Interviewer: The target is a bacterial riboflavin kinase, and the binder is a 63-residue minibinder.

Target sequence: MTSRLTGIVQKHLGRGARLGYPTANIAVAPEAEEGVFFGLTGLEGKNWPSIIFIGTPETFGDTEKRAESHLLDFTGDLYGKEITIEILQKHRDNQKFPDAEALIAQMEQDEAAVREFFKKKE

Starting binder: MTRSEAARELVKILTHGYWVARLLAREIGSPELTEAVRRLFIELIEAAQDNMDGREPLEINPQ

Computed backbone of the complex, before any changes:
């Protein structure tokens, strides 16, 4: 069963600005399953294949669970815009990495996986 | 902001930056640029991680 989330992209949740490509970050229900998912991010009438991270940030006194979407092949400013996130399939559990090589390798695997997922979809 | 907090924020910026830079390098179609982007971002992220208290593990989801 797919689910849909809607929200206004926040400027950011930490200090500083994220350059070039703000993440689409919205609050979700506490019972939402955490993990890394494939989905579609809707923006201004168009859907963008995306990888979506759902988890609970604990570094800023914020205990609300959040969905953070990374749009494939999108360039532009998401700040302040309304988006929808349609979650289609769980890809993996959230992970931590001992070093940058491991982190970067997983990001590359995630990109390949999400592209393969959408290549097979109608 | 503490040194460790600043390093953590820098890792978040670099991780997001890598995602974008990789996508653009692949669109340009230069294997040399793609490899250079990967190598440089690994170096930058590890340098930032070395400045975190306890050299904490990294996360892709920049919360």
């Amino acid at each position: 069963m797919t689910s849909r989330l809607t929200g206004i992209v926040q400027k950011h949740l930490g200090r500083g600005a994220r350059l070039g490509y703000p993440t689409a970050n919205i609050a979700v229900a506490p019972e939402a399953e955490e993990g890394v998912f494939f989905g579609l991010t809707g923006l201004e009438g168009k859907n963008w294949p995306s990888i979506i991270f759902i988890g609970t940030p604990e570094t800023f006194g914020d205990t609300e669970k959040r969905a953070e979407s990374h749009l494939l092949d999108f360039t532009g400013d998401l700040y302040g815009k309304e988006i929808t996130i349609e979650i289609l399939q769980k890809h993996r559990d959230n992970q931590k990495f001992p070093d940058a090589e491991a982190l970067i390798a997983q990001m590359e695997q995630d990109e390949a996986a999400v592209r393969e997922f959408f290549k097979k979809k109608e | 902001m503490t040194r460790s907090e600043a390093a953590r924020e820098l890792v978040k910026i670099l991780t997001h930056g890598y995602w974008v830079a990789r996508l653009l390098a692949r669109e340009i179609g230069s294997p040399e640029l793609t490899e250079a982007v990967r190598r440089l971002f690994i170096e930058l992220i590890e340098a930032a991680q070395d400045n975190m208290d306890g050299r904490e593990p990294l996360e892709i989801n920049p919360q």

What does the site look like?

Designer: A target helix presents greasy L103, I104 and M107 among acidic E101, E108 and E111. Nearby are strand residues F53 and H70 and loops containing Y21 and F97. The binder meets them with two helices and a tail loop. Every structure and outcome here comes from computation, with nothing measured.

Interviewer: The first step is E46H/I60M. Binder E46 touches target A100 near acidic D99, while I60 rests against target F53, F97, L103, Q106 and M107. What happens?

Designer: Predicted binding is essentially unchanged. M60 keeps the same neighbors, and H46 only grazes A100. Methionine seems an adequate substitute in this greasy patch. We keep the starting design.

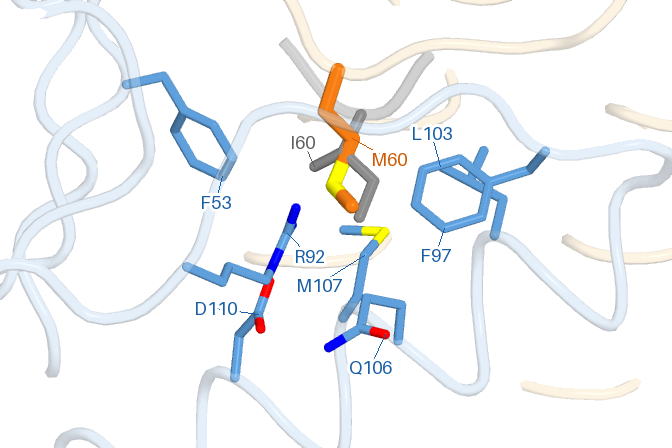
I60M near target F53, F97, L103 and M107, with the old side chain gray, the new one orange and target residues blue. The close-ups each come from a single predicted structure, whose polar contacts are dashed; the text follows the consensus of the predictions, so the two can differ.

Interviewer: What about E9H/R22G/L58F? Binder E9 has no stable contact, R22 forms salt bridges with target E108 and E111, and L58 hydrogen-bonds to target F97, backbone to backbone.

Designer: It comes out level in the prediction. H9 and G22 have no steady partners, so those salt bridges appear dispensable. F58 retains the backbone bond, which needs no particular side chain.

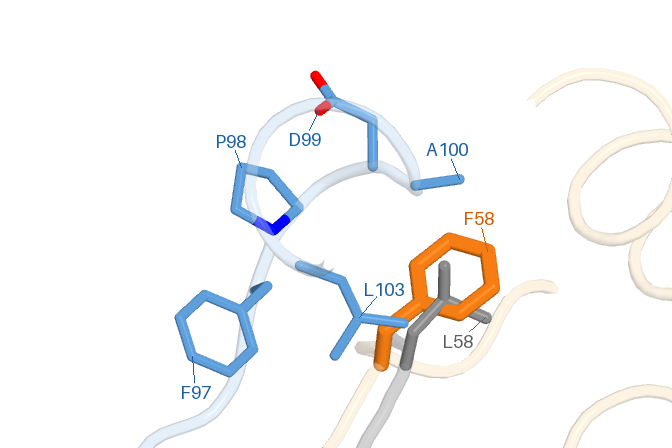
L58F beside target F97, P98, D99, A100 and L103.

Interviewer: And H16F/E46A/P62E? Binder H16 hydrogen-bonds to the backbone of target Y21, E46 touches A100, and P62 skims target E68.

Designer: Predicted affinity holds about steady. F16 gives up the hydrogen bond but lies against target Y21 and T23, perhaps an even trade. A46 and E62 hardly reach the target.

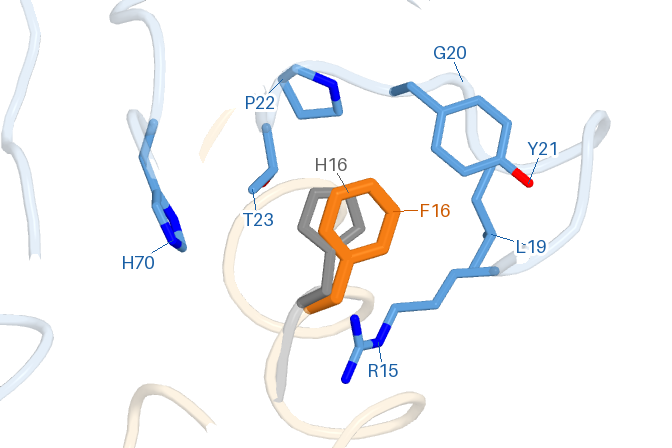
H16F near target Y21, P22 and T23.

Interviewer: R22Y/R26H replaces two binder arginines. Both pair with target E111, and R22 also with E108.

Designer: Predicted binding is about the same. Y22 leans on both glutamates, while H26 loses contact. Added packing, including binder L23 against E111, may offset the missing charge pairs.

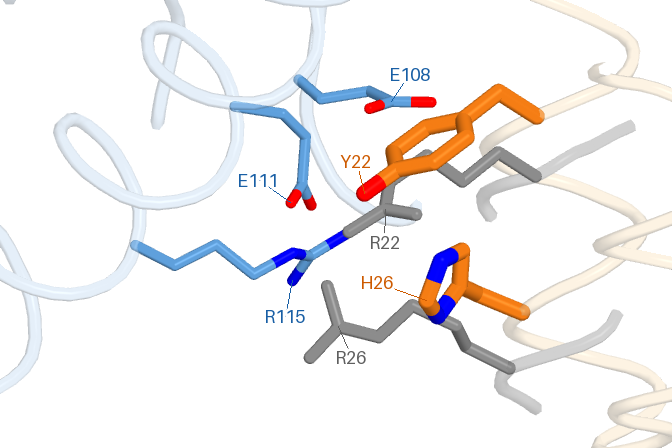
R22Y/R26H facing target E108, E111 and R115.

Interviewer: Next is K12F/R22H/L58M. Binder K12 has no regular partner, R22 bridges those glutamates, and L58 sits against target D99, A100 and L103.

Designer: Predicted binding is reduced. F12 finds no partner, H22 only brushes the glutamates, and M58 keeps leucine's contacts. Binder R55 loses its hydrogen bond to target P98. Since the step with glycine at 22 is neutral, lost salt bridges alone make a poor explanation, and the cause is unclear.

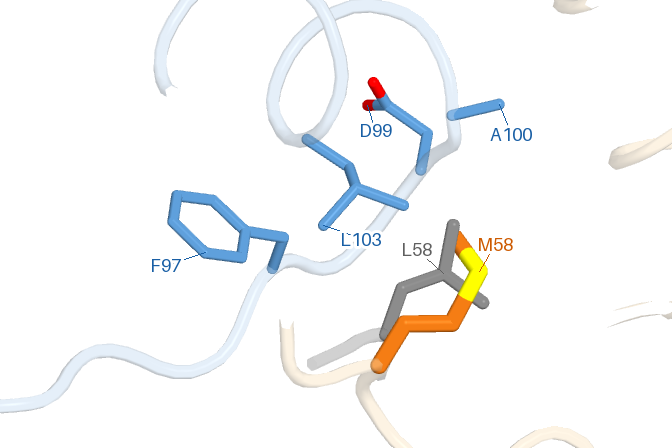
L58M beside target F97, D99, A100 and L103.

Interviewer: How does Y18D/L23F fare? Binder Y18 covers target I104 and M107 and hydrogen-bonds to E108. L23 lightly touches target D73 and R115.

Designer: Predicted affinity falls sharply. D18 still reaches I104 and M107, F23 meets D73, and binder R38 loses its salt bridge to target E101. A small acid probably suits a greasy surface ringed by glutamates badly, though F23 could contribute.

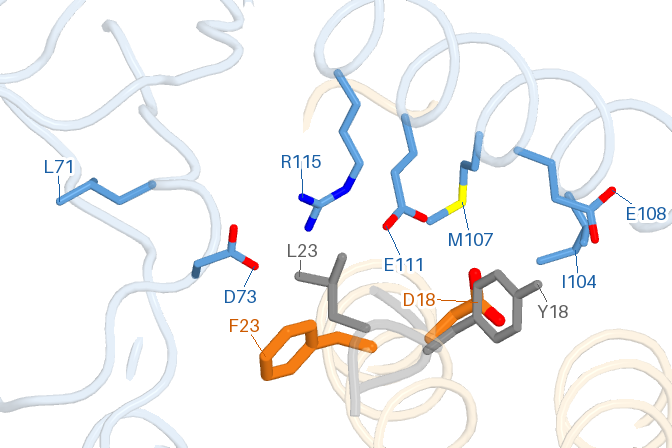
Y18D/L23F near target D73, I104, M107 and E108.

Interviewer: Consider W19R/V20P/S30D. Binder W19 nestles among target I51, H70, M107 and E111, V20 touches target Y21, and S30 has no lasting contact.

Designer: The prediction shows little change. R19 lies against E111 but near positive target R115, P20 grazes target P22, and D30 stays free. The contacts don't explain why losing tryptophan and putting proline in a helix cost so little.

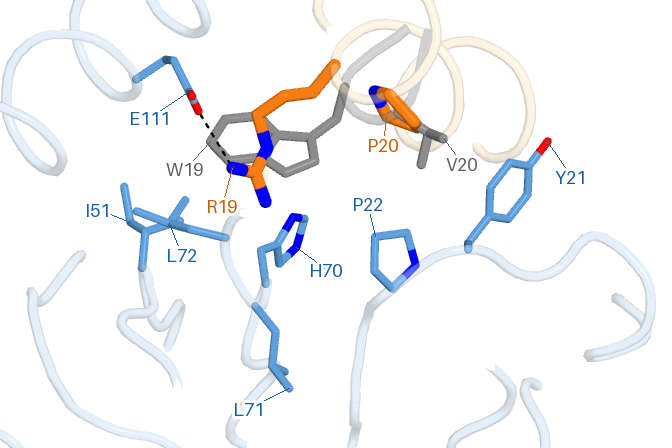
W19R/V20P near target Y21, P22, I51, H70 and E111.

Interviewer: Then W19K/R38V/E46Q? Besides W19 and E46, with their contacts at target M107 and A100, this changes binder R38, which lies across target I104 and pairs with E101 and E108.

Designer: It is computed to be strongly unfavorable. No reliable bound arrangement emerges, so there are no contacts to read. Other steps tolerate swaps at 19 and 46, making R38 a suspect, but nothing isolates it.

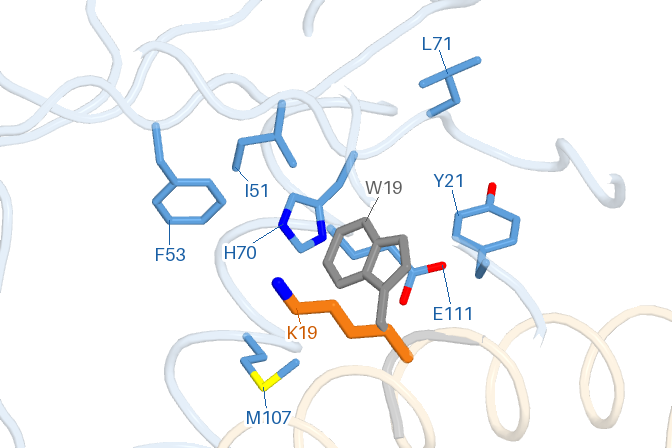
W19K laid onto the earlier design's pose, near target I51, F53, H70 and M107.

Interviewer: What does E9H/R38Y/I42W do? Binder E9 is free, R38 pairs with the two glutamates, and I42 touches target E101 and I104.

Designer: It comes out far behind in the prediction, and the model cannot place the binder with confidence. Tyrosine cannot supply arginine's positive charge, and tryptophan may be too bulky at 42. Either could be responsible.

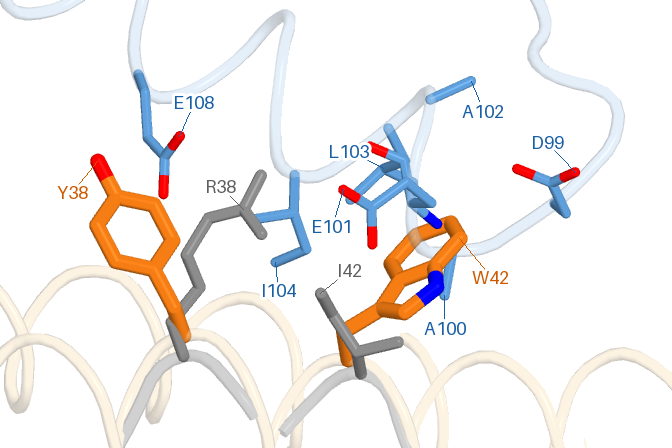
R38Y/I42W laid onto the earlier design's pose, near target E101, I104 and E108.

Interviewer: Now H16N/E27R/I42V. Binder H16 bonds to target Y21, E27 has no steady partner, and I42 contacts target E101 and I104.

Designer: Predicted binding is improved, and all three swaps carry forward into the best design so far. N16 skims target T23 and E68, R27 hydrogen-bonds to the backbone of target D73, and V42 keeps I104. Replacing an acid near D73 might help, as might a smaller residue at 42, but their shares are unknown.

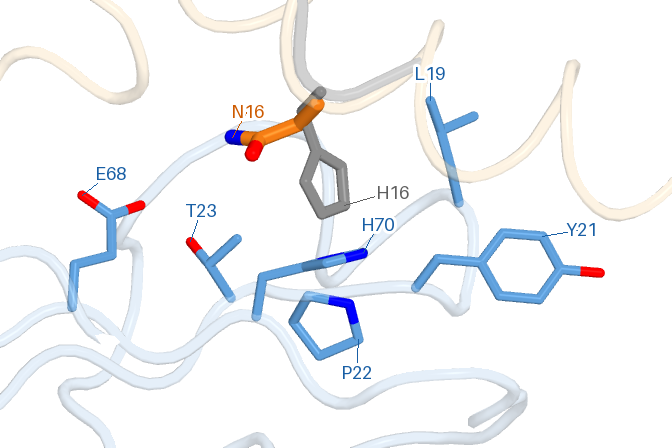
H16N near target Y21, T23 and E68.

Interviewer: From there, W19Y/R22H/Q63A? Binder W19 contacts target I51, H70 and M107, R22 pairs with E108 and E111, and Q63 touches target P57.

Designer: Predicted affinity falls. Y19 meets target P22 and H70 but leaves I51 and M107. H22 hydrogen-bonds to E111, and A63 scarcely reaches P57. Thinner contact at several places may add up.

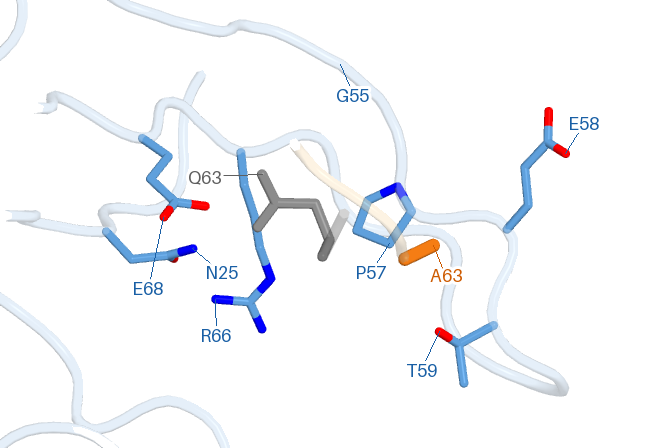
Q63A near target P57, E58 and T59.

Interviewer: What of N16H/R38N/Q49E? Binder N16 grazes target T23 and E68, R38 has its two salt bridges, and Q49 hydrogen-bonds to the backbone of target P98.

Designer: That is computed to be unfavorable. H16 gains a hydrogen bond to E68, and N38 keeps I104 and hydrogen-bonds to E108, but both salt bridges go. E49 loses contact, plausibly because glutamate cannot donate a hydrogen bond to a backbone carbonyl. Both losses could matter.

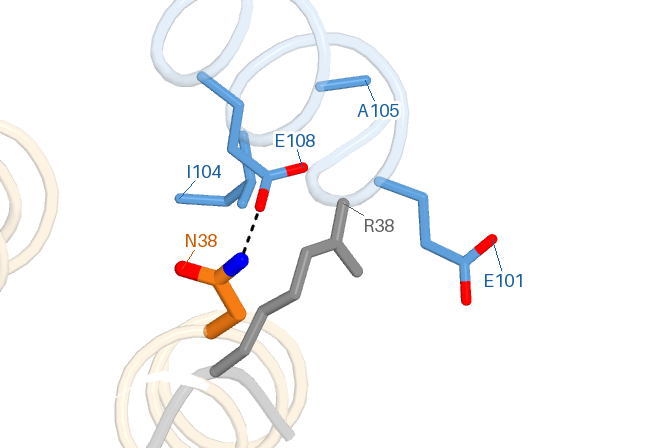
R38N facing target E101, I104 and E108.

Interviewer: Take T15I/W19R/V20E. Binder T15 touches target M107, W19 sits by target I51, H70 and M107, and V20 now lacks a consistent contact.

Designer: Predicted binding stays much the same. I15 adds target L103, and E20 meets target Y21. R19 hydrogen-bonds to H70 and lies along M107, so arginine's long chain may partly stand in for tryptophan. None is kept.

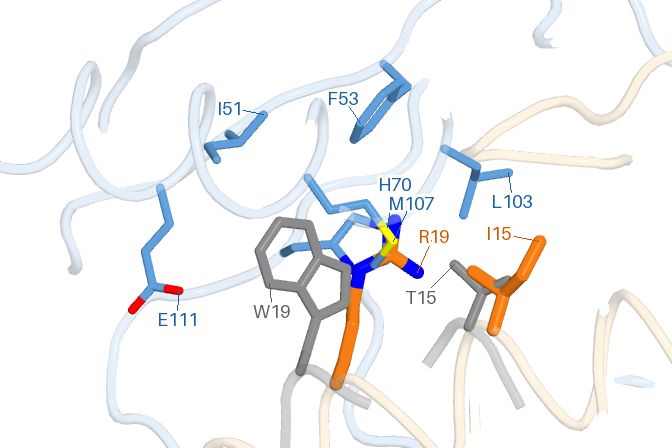
W19R/T15I near target H70, L103 and M107.

Interviewer: And R38Y/E46I? Binder R38 spans target E101, I104 and E108, while E46 touches A100.

Designer: Predicted binding is greatly reduced. Y38 retains only I104, and I46 barely reaches A100. Every step replacing R38 comes out behind in the prediction, which suggests its charge matters between those glutamates, although it never changes alone.

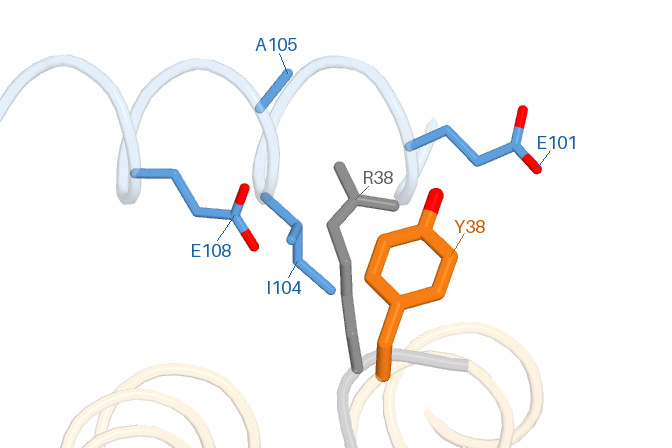
R38Y facing target E101, I104 and E108.

Interviewer: Y18F/R27E changes two hydrogen-bond donors, binder Y18 to target E108 and R27 to target D73. What follows?

Designer: The computed result is roughly a tie, so both old residues stay. F18 covers target I104, M107 and E108, while E27 loses contact. The ring at 18 seems to matter more than its hydroxyl, and R27 alone probably doesn't account for the earlier gain.

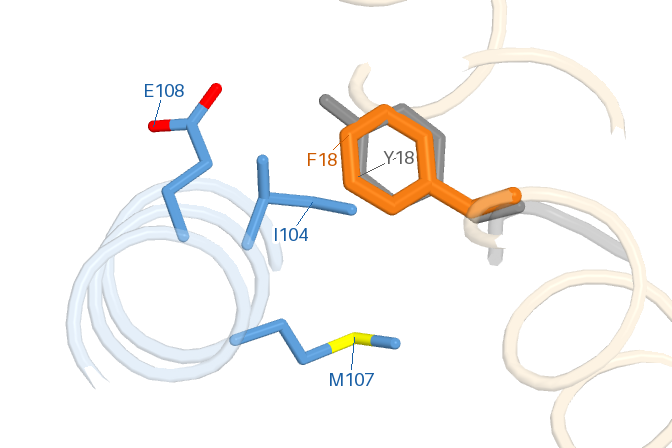
Y18F against target I104, M107 and E108.

Interviewer: How about V20L/E59K? Binder V20 has no steady contact. Binder E59 pairs with target K96 but sits near negative target E58.

Designer: Predicted affinity rises, and this becomes the best design so far. L20 reaches target P22. K59 forms a salt bridge with E58 while still lying against K96, and binder W19 and P62 gain target F53. Longer greasy reach and a better charge match are both plausible reasons.

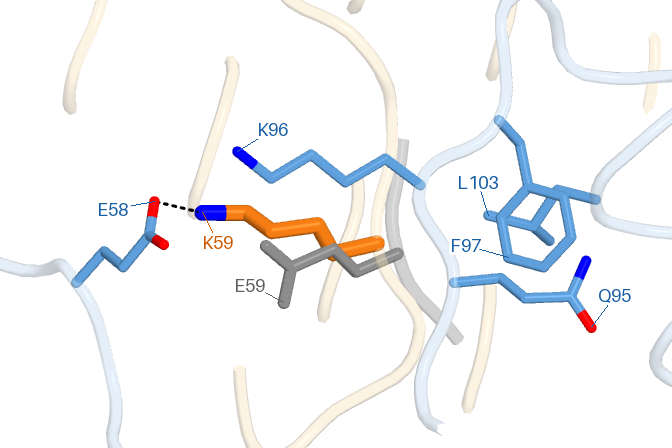
E59K near target E58 and K96.

Interviewer: Then W19Y/K59E? Binder W19 now touches target P22, F53, H70 and M107, and K59 pairs with target E58.

Designer: It comes out behind in the prediction. Y19 picks up target T23 but loses F53. E59 regains its bridge to target K96, along with the like-charge approach to E58. This fits a preference for lysine at 59, but both steps with Y19 lower predicted affinity, so tyrosine may share the blame.

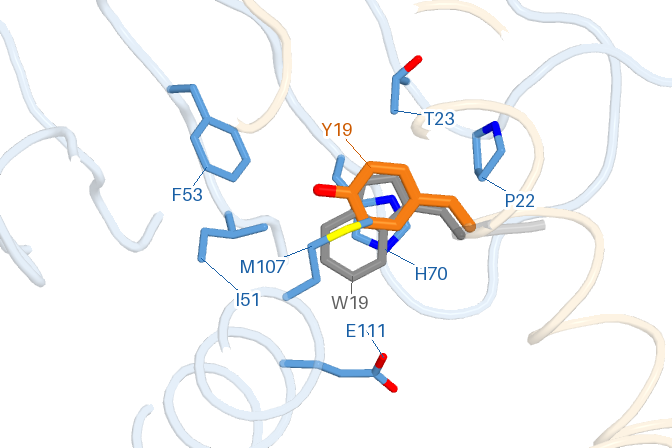
W19Y near target P22, T23, F53, H70 and M107.

Interviewer: What about T15I/G17L/R39E? Binder T15 touches target L103 and M107, G17 hardly meets target Y21, and R39 has no stable partner.

Designer: It is computed to be favorable, and all three are kept. I15 offers the same neighbors a greasier surface, L17 settles against Y21, and E39 stays free. Leucine adds packing and generally favors helices more than glycine does. With T15I also appearing in a neutral step, L17 is a tempting explanation, though unproven.

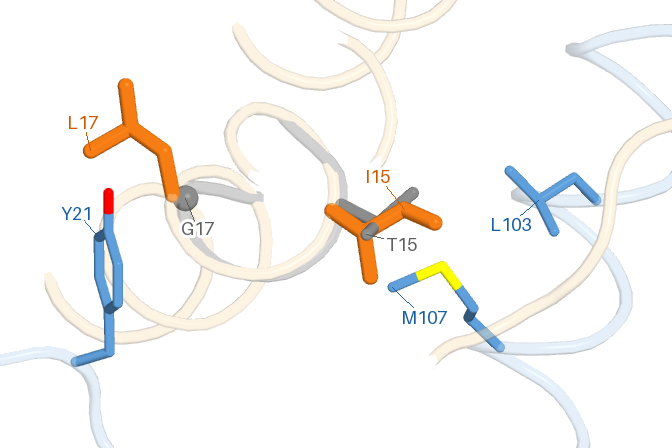
T15I/G17L against target Y21, L103 and M107.

Interviewer: Which design is best overall?

Designer: That one, carrying T15I/H16N/G17L/V20L/E27R/R39E/I42V/E59K. Its predicted binding is greatly improved over the start, and the modelled interface is confident.

Final binder: MTRSEAARELVKILINLYWLARLLARRIGSPELTEAVRELFVELIEAAQDNMDGREPLKINPQ

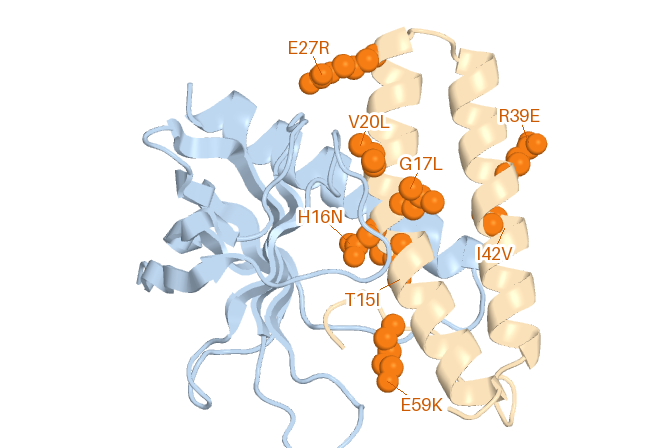
The whole final complex, with the target pale blue, the binder pale orange and side chains that differ from the start as orange spheres.

Interviewer: So what does this target want from a binder?

Designer: The predictions favor greasy coverage of target L103, I104 and M107, supplied by binder I15, an aromatic ring at 18, V42, I45 and I60. They favor arginine at 38 between target E101 and E108, and leucines at 17 and 20 against target Y21 and P22. Position 19 suits tryptophan, with arginine tolerated. Toward the tail, they favor a hydrogen-bond donor at 49, the backbone bond from 58 to target F97, and lysine at 59 near target E58.

They argue against replacing R38, putting acids at 18 or 49, tyrosine at 19, histidine at 22 or tryptophan at 42. Since the swaps always come in groups, each of these preferences is an inference.